Editing a minibinder against Si:dkey-241l7.4

The target is the protein Si:dkey-241l7.4. The site of interest spans a helix bearing both hydrophobic and polar side chains, together with neighbouring loops and strands that offer charged groups and exposed backbone.

Target sequence: MMFLLRSLLLLSIVFSMEGADEERLRCERGWSGSGSRCFRFFSRSVNWVTAERNCQSLGGNLASVHDQVENDFLLSLVPGSTRCWIGGHDGEQDGQWLWSDGSVYGYTNWCSGEPSGGSEHCLEINWTSNRCWNDQRCSTRMGYLCAKRRVPC

The binder is a 72-residue minibinder with three helices.

Starting sequence: EEEDEEDEDLTEEEREERRERRRKASQSLYRFIQREVKEAEENGEDDPDLEPFKDMSYEEFKKTWYRAVRNN

Computed backbone of the complex, before any changes:
């Protein structure tokens, strides 16, 4: 009797843990979930370096983008024509774009004629009416998108 | 390839690759910022946002400014 009840309880716990694990991984208030990550737009205008530090203070980085679905989701968080930093830069080596979060750089959505190079080493989205990517001087001030992993509740 | 959405399923090798990429991202960002500091000094520009980095070592950068990989 005792072992049967323990076995049934363990089985119930395992099923509950599987469902609860999915439900326990959430985004904090003010963050919007997509896939395994949570995202948030901040309207304060700051330079790229400050934006990255602000995201890190919240447990994340400036957002990286890995496919069209993710790109469209990020744009849904950005008001109208607002300029927005994300985590791309080529500041160590010109033309070698990296994400500040260390994820693999592959997917791109550059506006026609971009990146233009020169002294523009930081990546903004929502550029032009096409809402595509632009390289920009990192000292430029604009809003920004942070990304971080989902957390246990 | 992009990081797997199901991180708890990563092998130890995949976790190690993620840690290495994040370490390299930290190093790259530090070198980028140091390049900006050097260029501003060479051009005679005073940029208050770069001032904290002028005398910052990489070890100090990691401890105080850039958090290395916090997850596995």
């Amino acid at each position: 009797m005792m072992f049967l009840l323990r076995s049934l309880l363990l089985l119930s716990i395992v099923f509950s843990m599987e469902g609860a694990d999915e439900e326990r991984l959430r985004c904090e208030r003010g963050w919007s979930g997509s896939g395994s990550r949570c995202f948030r737009f901040f309207s304060r205008s700051v330079n790229w370096v400050t934006a990255e530090r602000n995201c890190q203070s919240l447990g994340g980085n400036l957002a990286s983008v890995h496919d069209q679905v993710e790109n469209d989701f990020l744009l849904s968080l950005v008001p109208g024509s607002t300029r927005c930093w994300i985590g791309g830069h080529d500041g160590e080596q010109d033309g070698q774009w990296l994400w500040s979060d260390g994820s693999v750089y592959g997917y791109t959505n550059w506006c026609s004629g971009e990146p233009s190079g020169g002294s523009e080493h930081c990546l903004e989205i929502n550029w032009t009416s096409n809402r595509c990517w632009n390289d920009q001087r990192c000292s430029t001030r604009m809003g920004y998108l942070c990304a971080k992993r989902r957390v246990p509740c | 390839e992009e990081e797997d959405e199901e991180d708890e399923d990563l092998t130890e090798e995949e976790r190690e690759e993620r840690r290495e990429r994040r370490r390299k991202a930290s190093q790259s960002l530090y070198r980028f910022i140091q390049r900006e500091v050097k260029e501003a000094e060479e051009n005679g520009e005073d940029d208050p946002d770069l001032e904290p980095f002028k005398d910052m070592s990489y070890e100090e950068f990691k401890k105080t400014w850039y958090r290395a990989v916090r997850n596995n």

Every structure and binding effect described here is computed, and nothing has been measured.

At the start, the binder's first helix lies across target W48, V49 and the loop around G91 and E92. Its second helix reaches target N47 and V49, and its third meets target E52, R53 and Q56. Each step edits the best binder so far, called the parent, and the edits carry forward only when the variant becomes the new parent.

The first step changes W to L at position 65 and Y to S at position 66, in the third helix. The tryptophan rests on target E52 and R53, while the tyrosine touches target Q56 and hydrogen-bonds to the S100 backbone. What is the predicted verdict? Strongly detrimental. The leucine reaches only target Q56, the serine has no lasting partner, and the binder shifts. Removing both large rings probably costs too much contact surface.

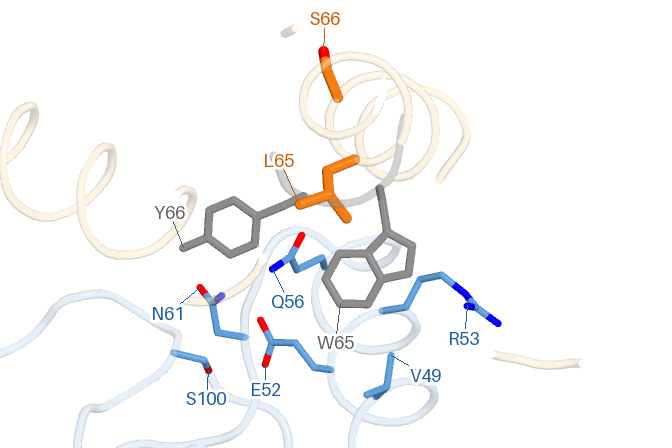
W to L at position 65 and Y to S at position 66 near target E52, R53, Q56 and S100, with old side chains gray, new ones orange and target residues blue. Dashes in these pictures mark polar contacts in a single prediction; a bond that most other predictions lack is treated as absent in the text.

Next come E to R at position 3, F to Y at position 32 and R to T at position 70. Binder E3 has no stable contact and R70 grazes target G59, but F32, in the first helix, nestles among target W48, H89, G91, H121, C122 and C138. Is this favourable for predicted binding? It is unfavourable. The tyrosine keeps only target G91 and C138, and the other new residues engage nothing steadily. The added hydroxyl may fit this pocket poorly.

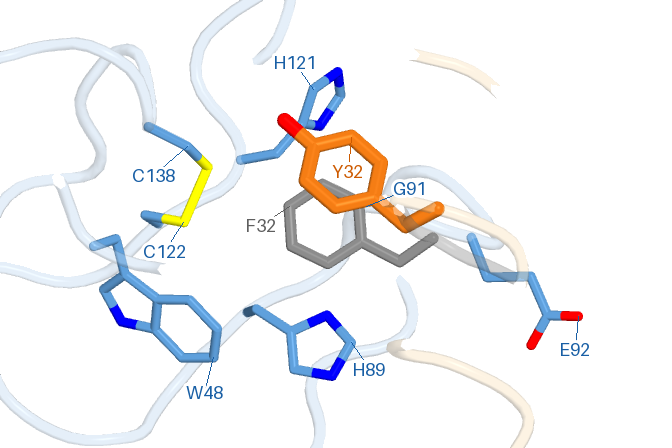
F to Y at position 32, among target W48, H89, G91, H121 and C138.

Now take E to A at position 3, S to D at position 28 and R to Y at position 67. Binder E3 is free of the target, S28 hydrogen-bonds to target E92, and R67 brushes target Q56. How does the variant stack up against the parent? Far behind in predicted binding. Only the aspartate makes steady contact, lying against target E92 and L98. Repulsion between it and the glutamate is a likely contributor.

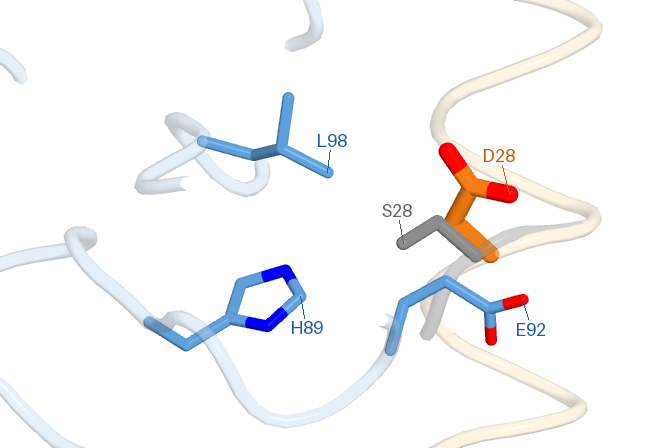
S to D at position 28, beside target H89, E92 and L98.

Another step pairs E to A at position 5, a loop residue with no regular partner, with F to Y at position 32, in the pocket by target W48 and H89. Where does this variant stand on predicted binding? Behind the parent. The alanine stays unengaged and the tyrosine again keeps only target G91 and C138, although binder W65 and Y66 gain backbone hydrogen bonds to target Q56. Similar losses with different companion edits point to the tyrosine.

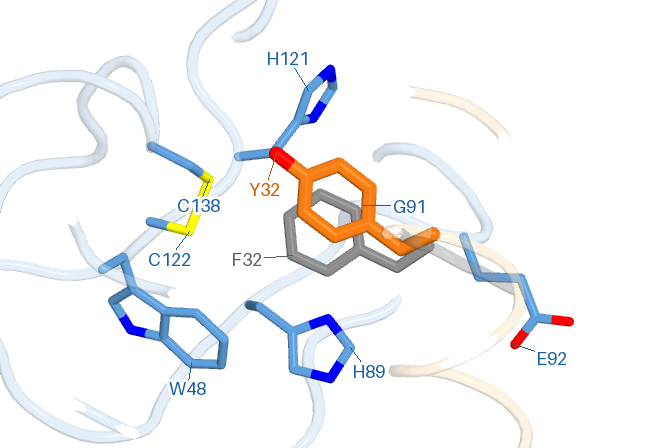
F to Y at position 32, with target W48, H89, G91, C122 and C138.

Consider E to P at position 5, S to A at position 28 and F to Y at position 53. Binder E5 is unengaged, S28 bonds to target E92, and F53, in the second helix, leans on target V49. The verdict? Predicted to be beneficial, so this becomes the parent. In a shifted pose, the proline skims target R149, the alanine rests on E92, and the tyrosine spans V49 and R53. Binder P52 also meets target R53, while binder D49 and W65 gain hydrogen bonds to target T50 and the S100 backbone, respectively. The overall seating may be better, but no single edit can take the credit.

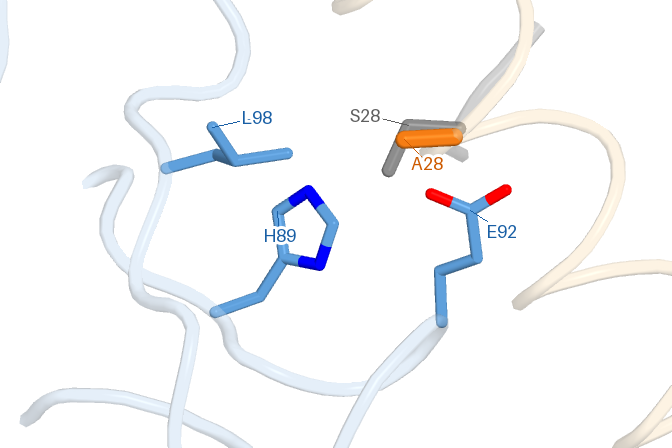
S to A at position 28, near target H89, E92 and L98.

The next edits are D to P at position 4, L to Y at position 29 and D to R at position 49. Binder D4 forms a salt bridge with target R149, and binder L29 touches target W48, E52 and H89. Binder D49 hydrogen-bonds to target N47 and T50 and pairs with R141. Favourable or unfavourable? Strongly unfavourable in the prediction. No reliable binding arrangement emerges, so the new contacts are unknown. Losing the salt bridges and crowding position 29 are both plausible causes.

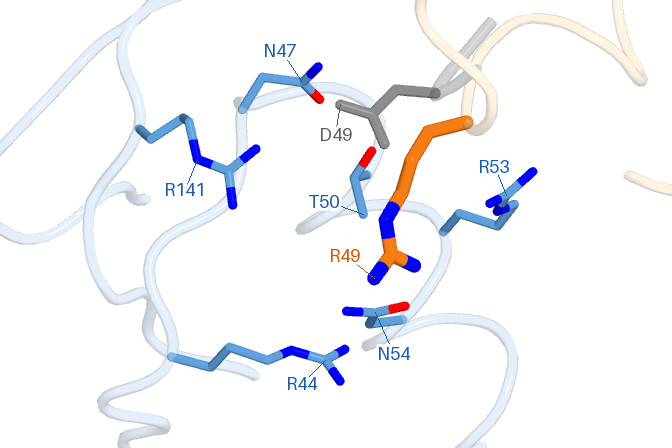
D to R at position 49, with target N47, T50 and R141.

Then come F to N at position 32, D to L at position 49 and N to T at position 72. The phenylalanine fills the pocket by target W48, the aspartate bonds to target N47, T50 and R141, and the asparagine just reaches target G59, K148 and R149. How does modelled binding compare with the parent's? It falls far behind. This variant also cannot be placed with confidence. A polar group in a hydrophobic position and a hydrophobic group among polar partners could each be costly.

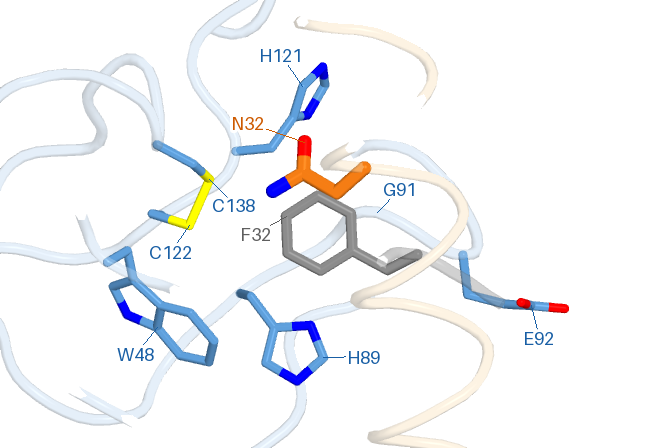
F to N at position 32, with target W48, H89, G91 and C138.

This step combines E to W at position 6, R to L at position 21 and D to Q at position 49. Binder E6 has no fixed partner, R21 bonds to the target's G102 backbone and touches V104, and binder D49 holds target N47, T50 and R141. Where does the variant land? Behind the parent in predicted binding. The tryptophan finds no partner, the leucine only skims target G102 and V104, and the glutamine keeps just T50. The lost hydrogen bonds and charge pairing probably matter.

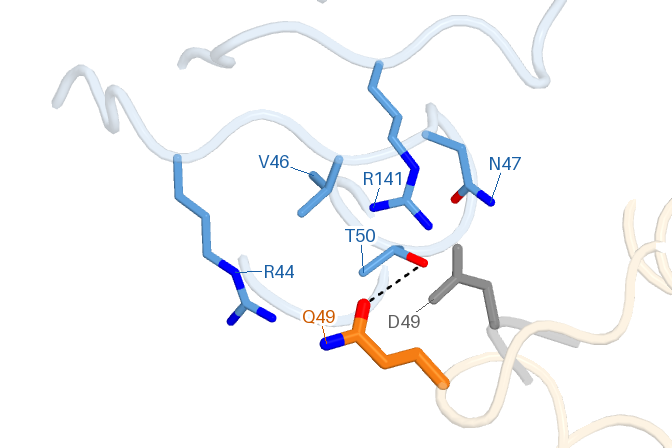
D to Q at position 49, near target N47, T50 and R141.

In the first helix, A to L at position 28 joins R to K at position 31. Both old residues touch target E92, the arginine through a salt bridge. What is the computed verdict? Strongly detrimental. The leucine covers target E92 and L98, while the lysine touches E92 without the bridge. The pose moves and the third helix loses contacts with target G60, D101 and G102, so the cost may extend well beyond the edited spot.

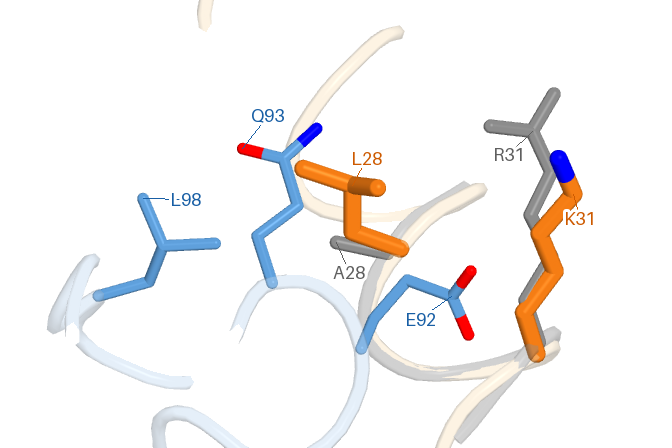
A to L at position 28 and R to K at position 31, beside target E92, Q93 and L98.

Next are L to Y at position 29 and V to E at position 69. The leucine sits against target W48, E52 and H89, and the valine against target D101. Is the pair expected to favour binding? No, it is strongly unfavourable. The tyrosine retains only target W48, the glutamate has no stable contact, and the shifted binder loses hydrogen bonds to target T50 and S100. The ring may be too bulky, and target D101 may repel the new acid.

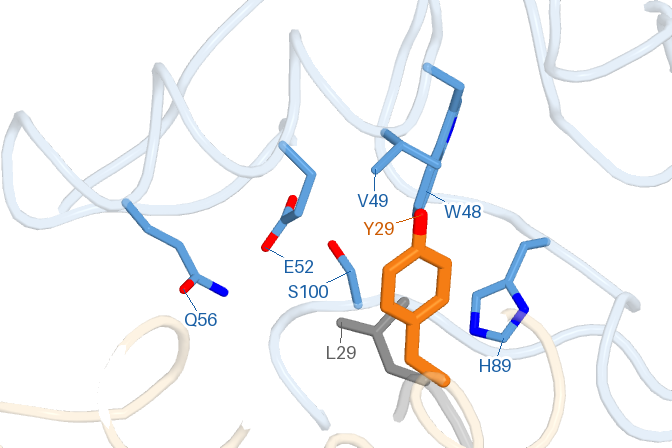
L to Y at position 29, near target W48, E52 and H89.

Now A to L at position 28 is paired with F to L at position 32. The alanine touches target E92, and the phenylalanine meets target W48, H89, G91, C122 and C138. How does this stack up? Ahead in predicted binding, making it the new parent. Binder L28 reaches target E92 and L98, and binder L32 keeps target W48, H89 and G91. As the pose shifts, binder R35 gains a salt bridge to target D94 and contact with H121, while binder P52 and Y53 lose their contacts. Since the same edit at 28 appeared in an earlier loss, the smaller residue at 32 may be what allows a better fit, though keeping binder R31 could also matter.

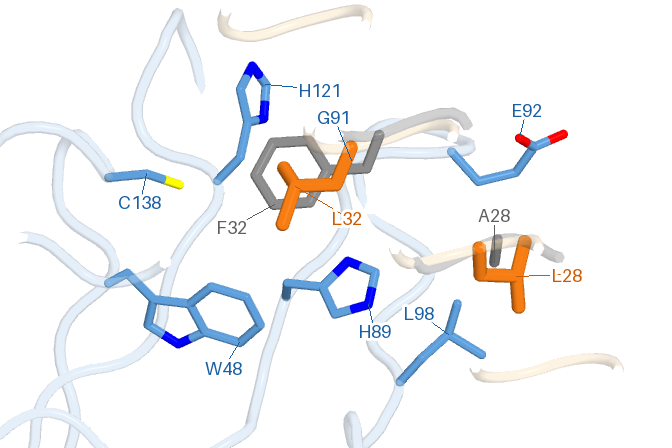
F to L at position 32 and A to L at position 28, with target W48, H89, G91, E92 and L98.

The following step makes T to S at position 11, L to A at position 28 and R to K at position 35. The threonine is off the interface, the leucine touches target E92 and L98, and the arginine engages target D94, H121 and the G91 backbone. Where does predicted binding stand? Behind the parent's. The serine stays free, the alanine keeps only target E92, and the lysine retains the arginine's partners. However, the pose shifts and binder W65 loses its contact with target V49 and its bond to Q56. The shorter lysine may hold the binder in a poorer position.

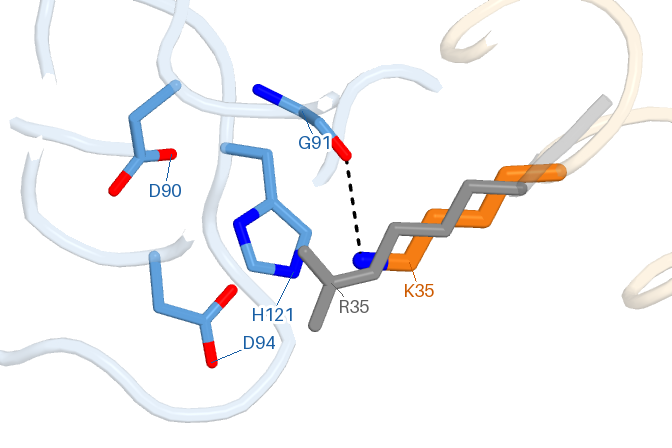
R to K at position 35, near target G91, D94 and H121.

Take E to N at position 6, L to A at position 28 and P to I at position 52. The glutamate pairs with target R149, the leucine lies on target E92 and L98, and the proline has no steady partner. The verdict? Beneficial by prediction, and all three edits pass into the new parent. The asparagine only grazes target R149, the alanine keeps E92, and the isoleucine stays unengaged. Binder D49 also loses its bond to target N47. These contacts do not explain the gain.

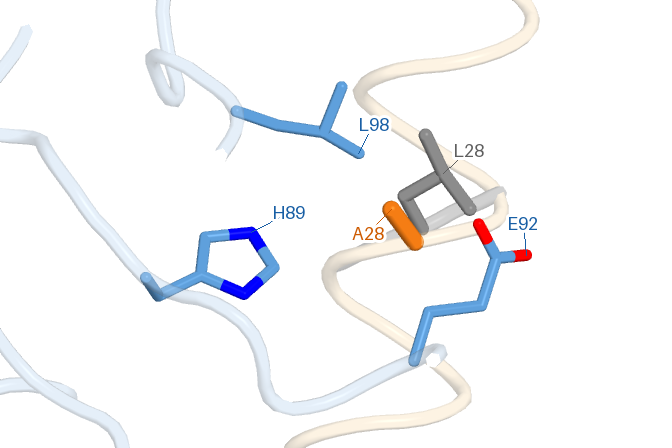
L to A at position 28, beside target H89, E92 and L98.

Next come N to S at position 6, E to T at position 36 and N to L at position 72. Binder N6 brushes target R149, binder E36 rests on target C138, and the terminal N72 hydrogen-bonds to target R53, N54 and S57. Favourable or unfavourable for modelled binding? Unfavourable. The serine is free, the threonine keeps target C138, and the leucine merely touches S57. A leucine side chain cannot hydrogen-bond, and that loss may outweigh new contacts elsewhere with target C122, S139 and R141.

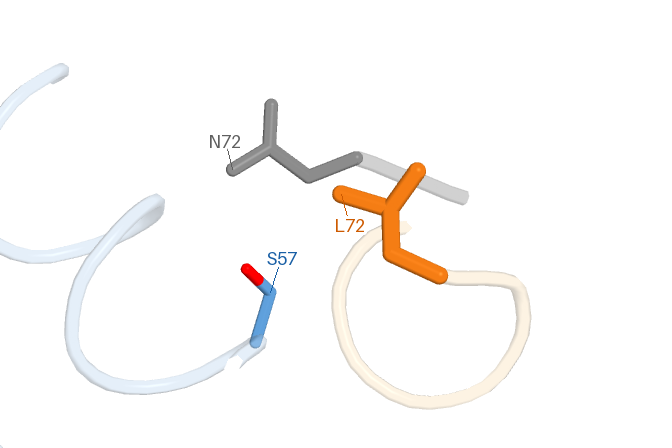
N to L at position 72 beside target S57, with the old binder laid onto the new pose.

Another step brings A to L at position 25, R to Y at position 35 and W to Y at position 65. The alanine lightly meets target W99, S100 and G102, the arginine holds target G91, D94 and H121, and the tryptophan covers target V49, E52, R53 and Q56. How does the variant compare with the parent? Far behind in predicted binding, with no trustworthy placement. Replacing two well-connected residues is a likely cause, and the leucine may add crowding.

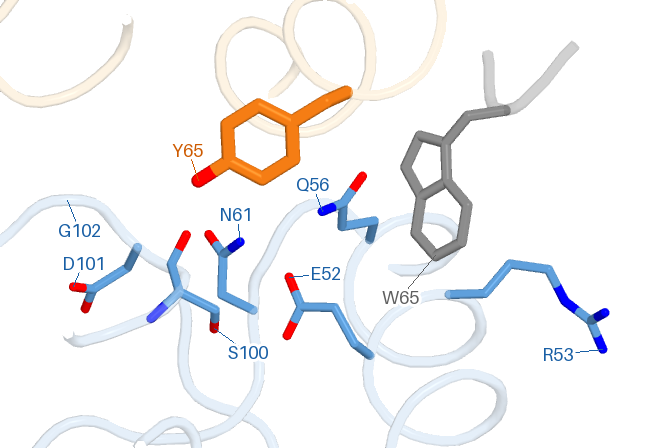
W to Y at position 65 near target E52, R53 and Q56, with the variant laid onto the parent's pose.

Consider R to Y at position 22, E to V at position 36 and D to N at position 49. The arginine skims target D101, the glutamate leans on C138, and the aspartate just reaches T50. Where does this leave predicted binding? Far behind the parent's. The tyrosine meets target G102, the valine touches V49 and C138, and the asparagine still grazes T50. Meanwhile, binder V69 and N72 lose hydrogen bonds to target S57, and N72 its bond to target R53, which may outweigh the local gains.

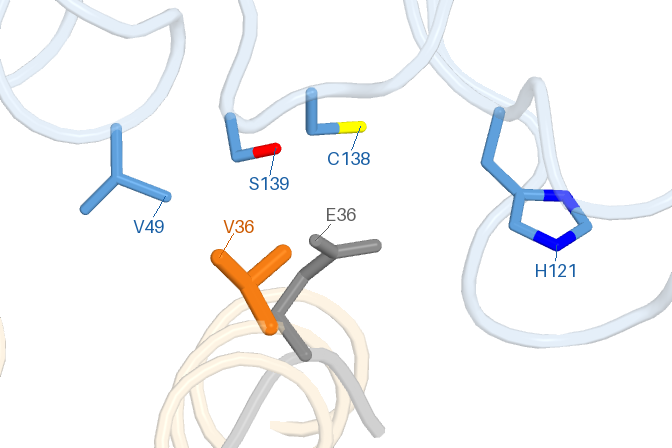
E to V at position 36, with target V49, H121, C138 and S139.

This step makes A to Y at position 28, E to H at position 39 and V to S at position 69. The alanine touches target E92, the glutamate brushes target S119 and H121, and the valine lies on target Q56 and S57, with a backbone hydrogen bond to the latter. What is the predicted verdict? Detrimental. The tyrosine adds target L98 and the histidine bonds to R137, but the serine loses Q56 and the backbone bond. Binder N72 also loses its bond to target R53, suggesting a looser hold at the chain's end.

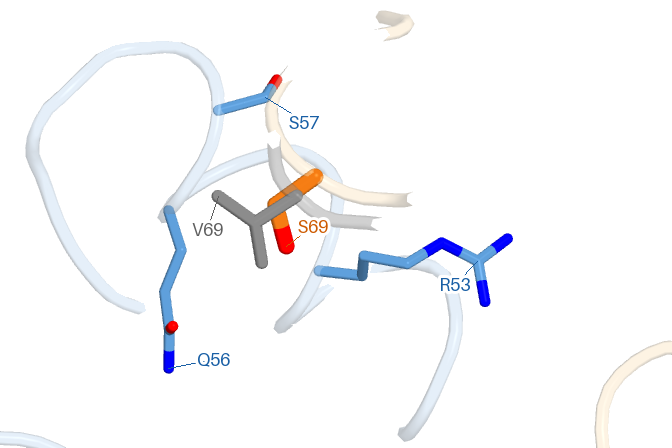
V to S at position 69, near target R53, Q56 and S57.

Then come R to N at position 31 and R to K at position 35. Binder R31 rests on target E92, while R35 engages target G91, D94 and H121. Does the prediction favour this pair? No, it is unfavourable. The asparagine gains a hydrogen bond to target E92, but the lysine keeps only the D94 salt bridge. Both variants with lysine here fall behind, which hints that arginine's reach and flat head matter beyond its charge.

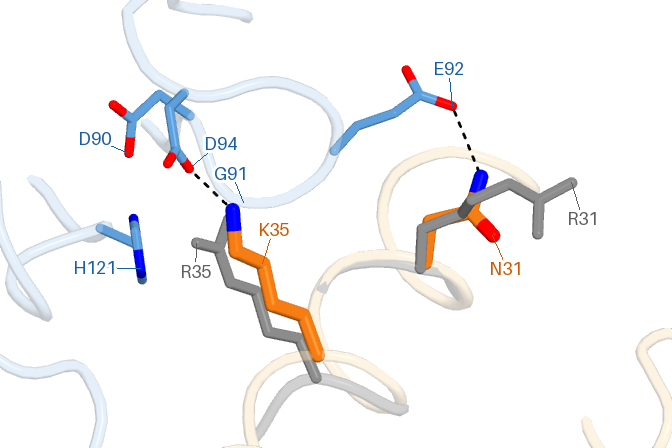
R to K at position 35 and R to N at position 31, with target G91, E92, D94 and H121.

Now take E to W at position 36 and L to I at position 50. The glutamate touches target C138, and the leucine, in the second helix, touches target V49. How does the variant stack up? Behind the parent in computed binding. The tryptophan reaches target N47 and V49 and bonds to S139, while the isoleucine loses contact. Despite some gains elsewhere, binder V69 and N72 again lose hydrogen bonds to the target helix, so extra contact here may come at the expense of the binder's far end.

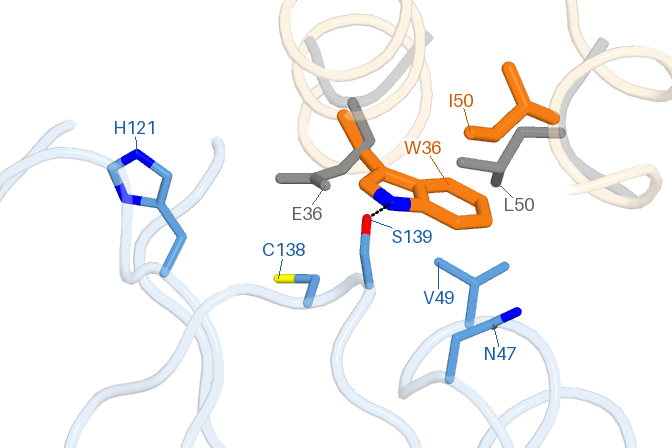
E to W at position 36 and L to I at position 50, near target N47, V49, C138 and S139.

The best design overall is the parent from the thirteenth step. It has a confidently modelled interface and is predicted to bind far better than the start. Its net edits are E to P at position 5, E to N at position 6, S to A at position 28, F to L at position 32, P to I at position 52 and F to Y at position 53.

Final sequence: EEEDPNDEDLTEEEREERRERRRKASQALYRLIQREVKEAEENGEDDPDLEIYKDMSYEEFKKTWYRAVRNN

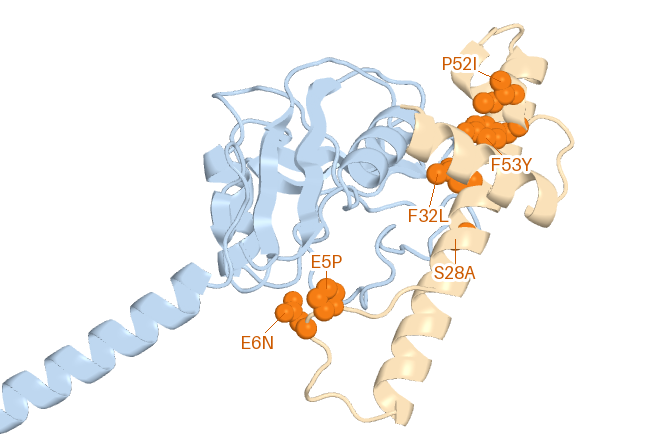
The whole final complex, with the target pale blue, the binder pale orange and side chains that differ from the start as orange spheres.

So what does this target want? Because the edits come in groups, preferences at single positions are inferences. In the binder's first helix, the predictions favour medium-sized hydrophobic side chains at 29, 32 and 33, covering target W48, V49, H89 and G91. They favour arginine at 35 to reach target D94, H121 and the G91 backbone, and the best design also keeps arginines at 21 and 31, by target G102 and E92. At binder position 28, alanine is enough, and leucine is tolerated in some settings.

Along the target helix from V49 to S57, the predictions favour a broad tryptophan at binder position 65, a compact valine at 69 and a hydrogen-bonding asparagine at 72. They argue against tyrosine at 29 or 32, a small polar residue at 32, lysine at 35 and an acid at 28 facing target E92. They also favour leaving glutamate at 36, since every variant that replaces it gains contacts in one place, loses hydrogen bonds at the binder's far end and falls behind.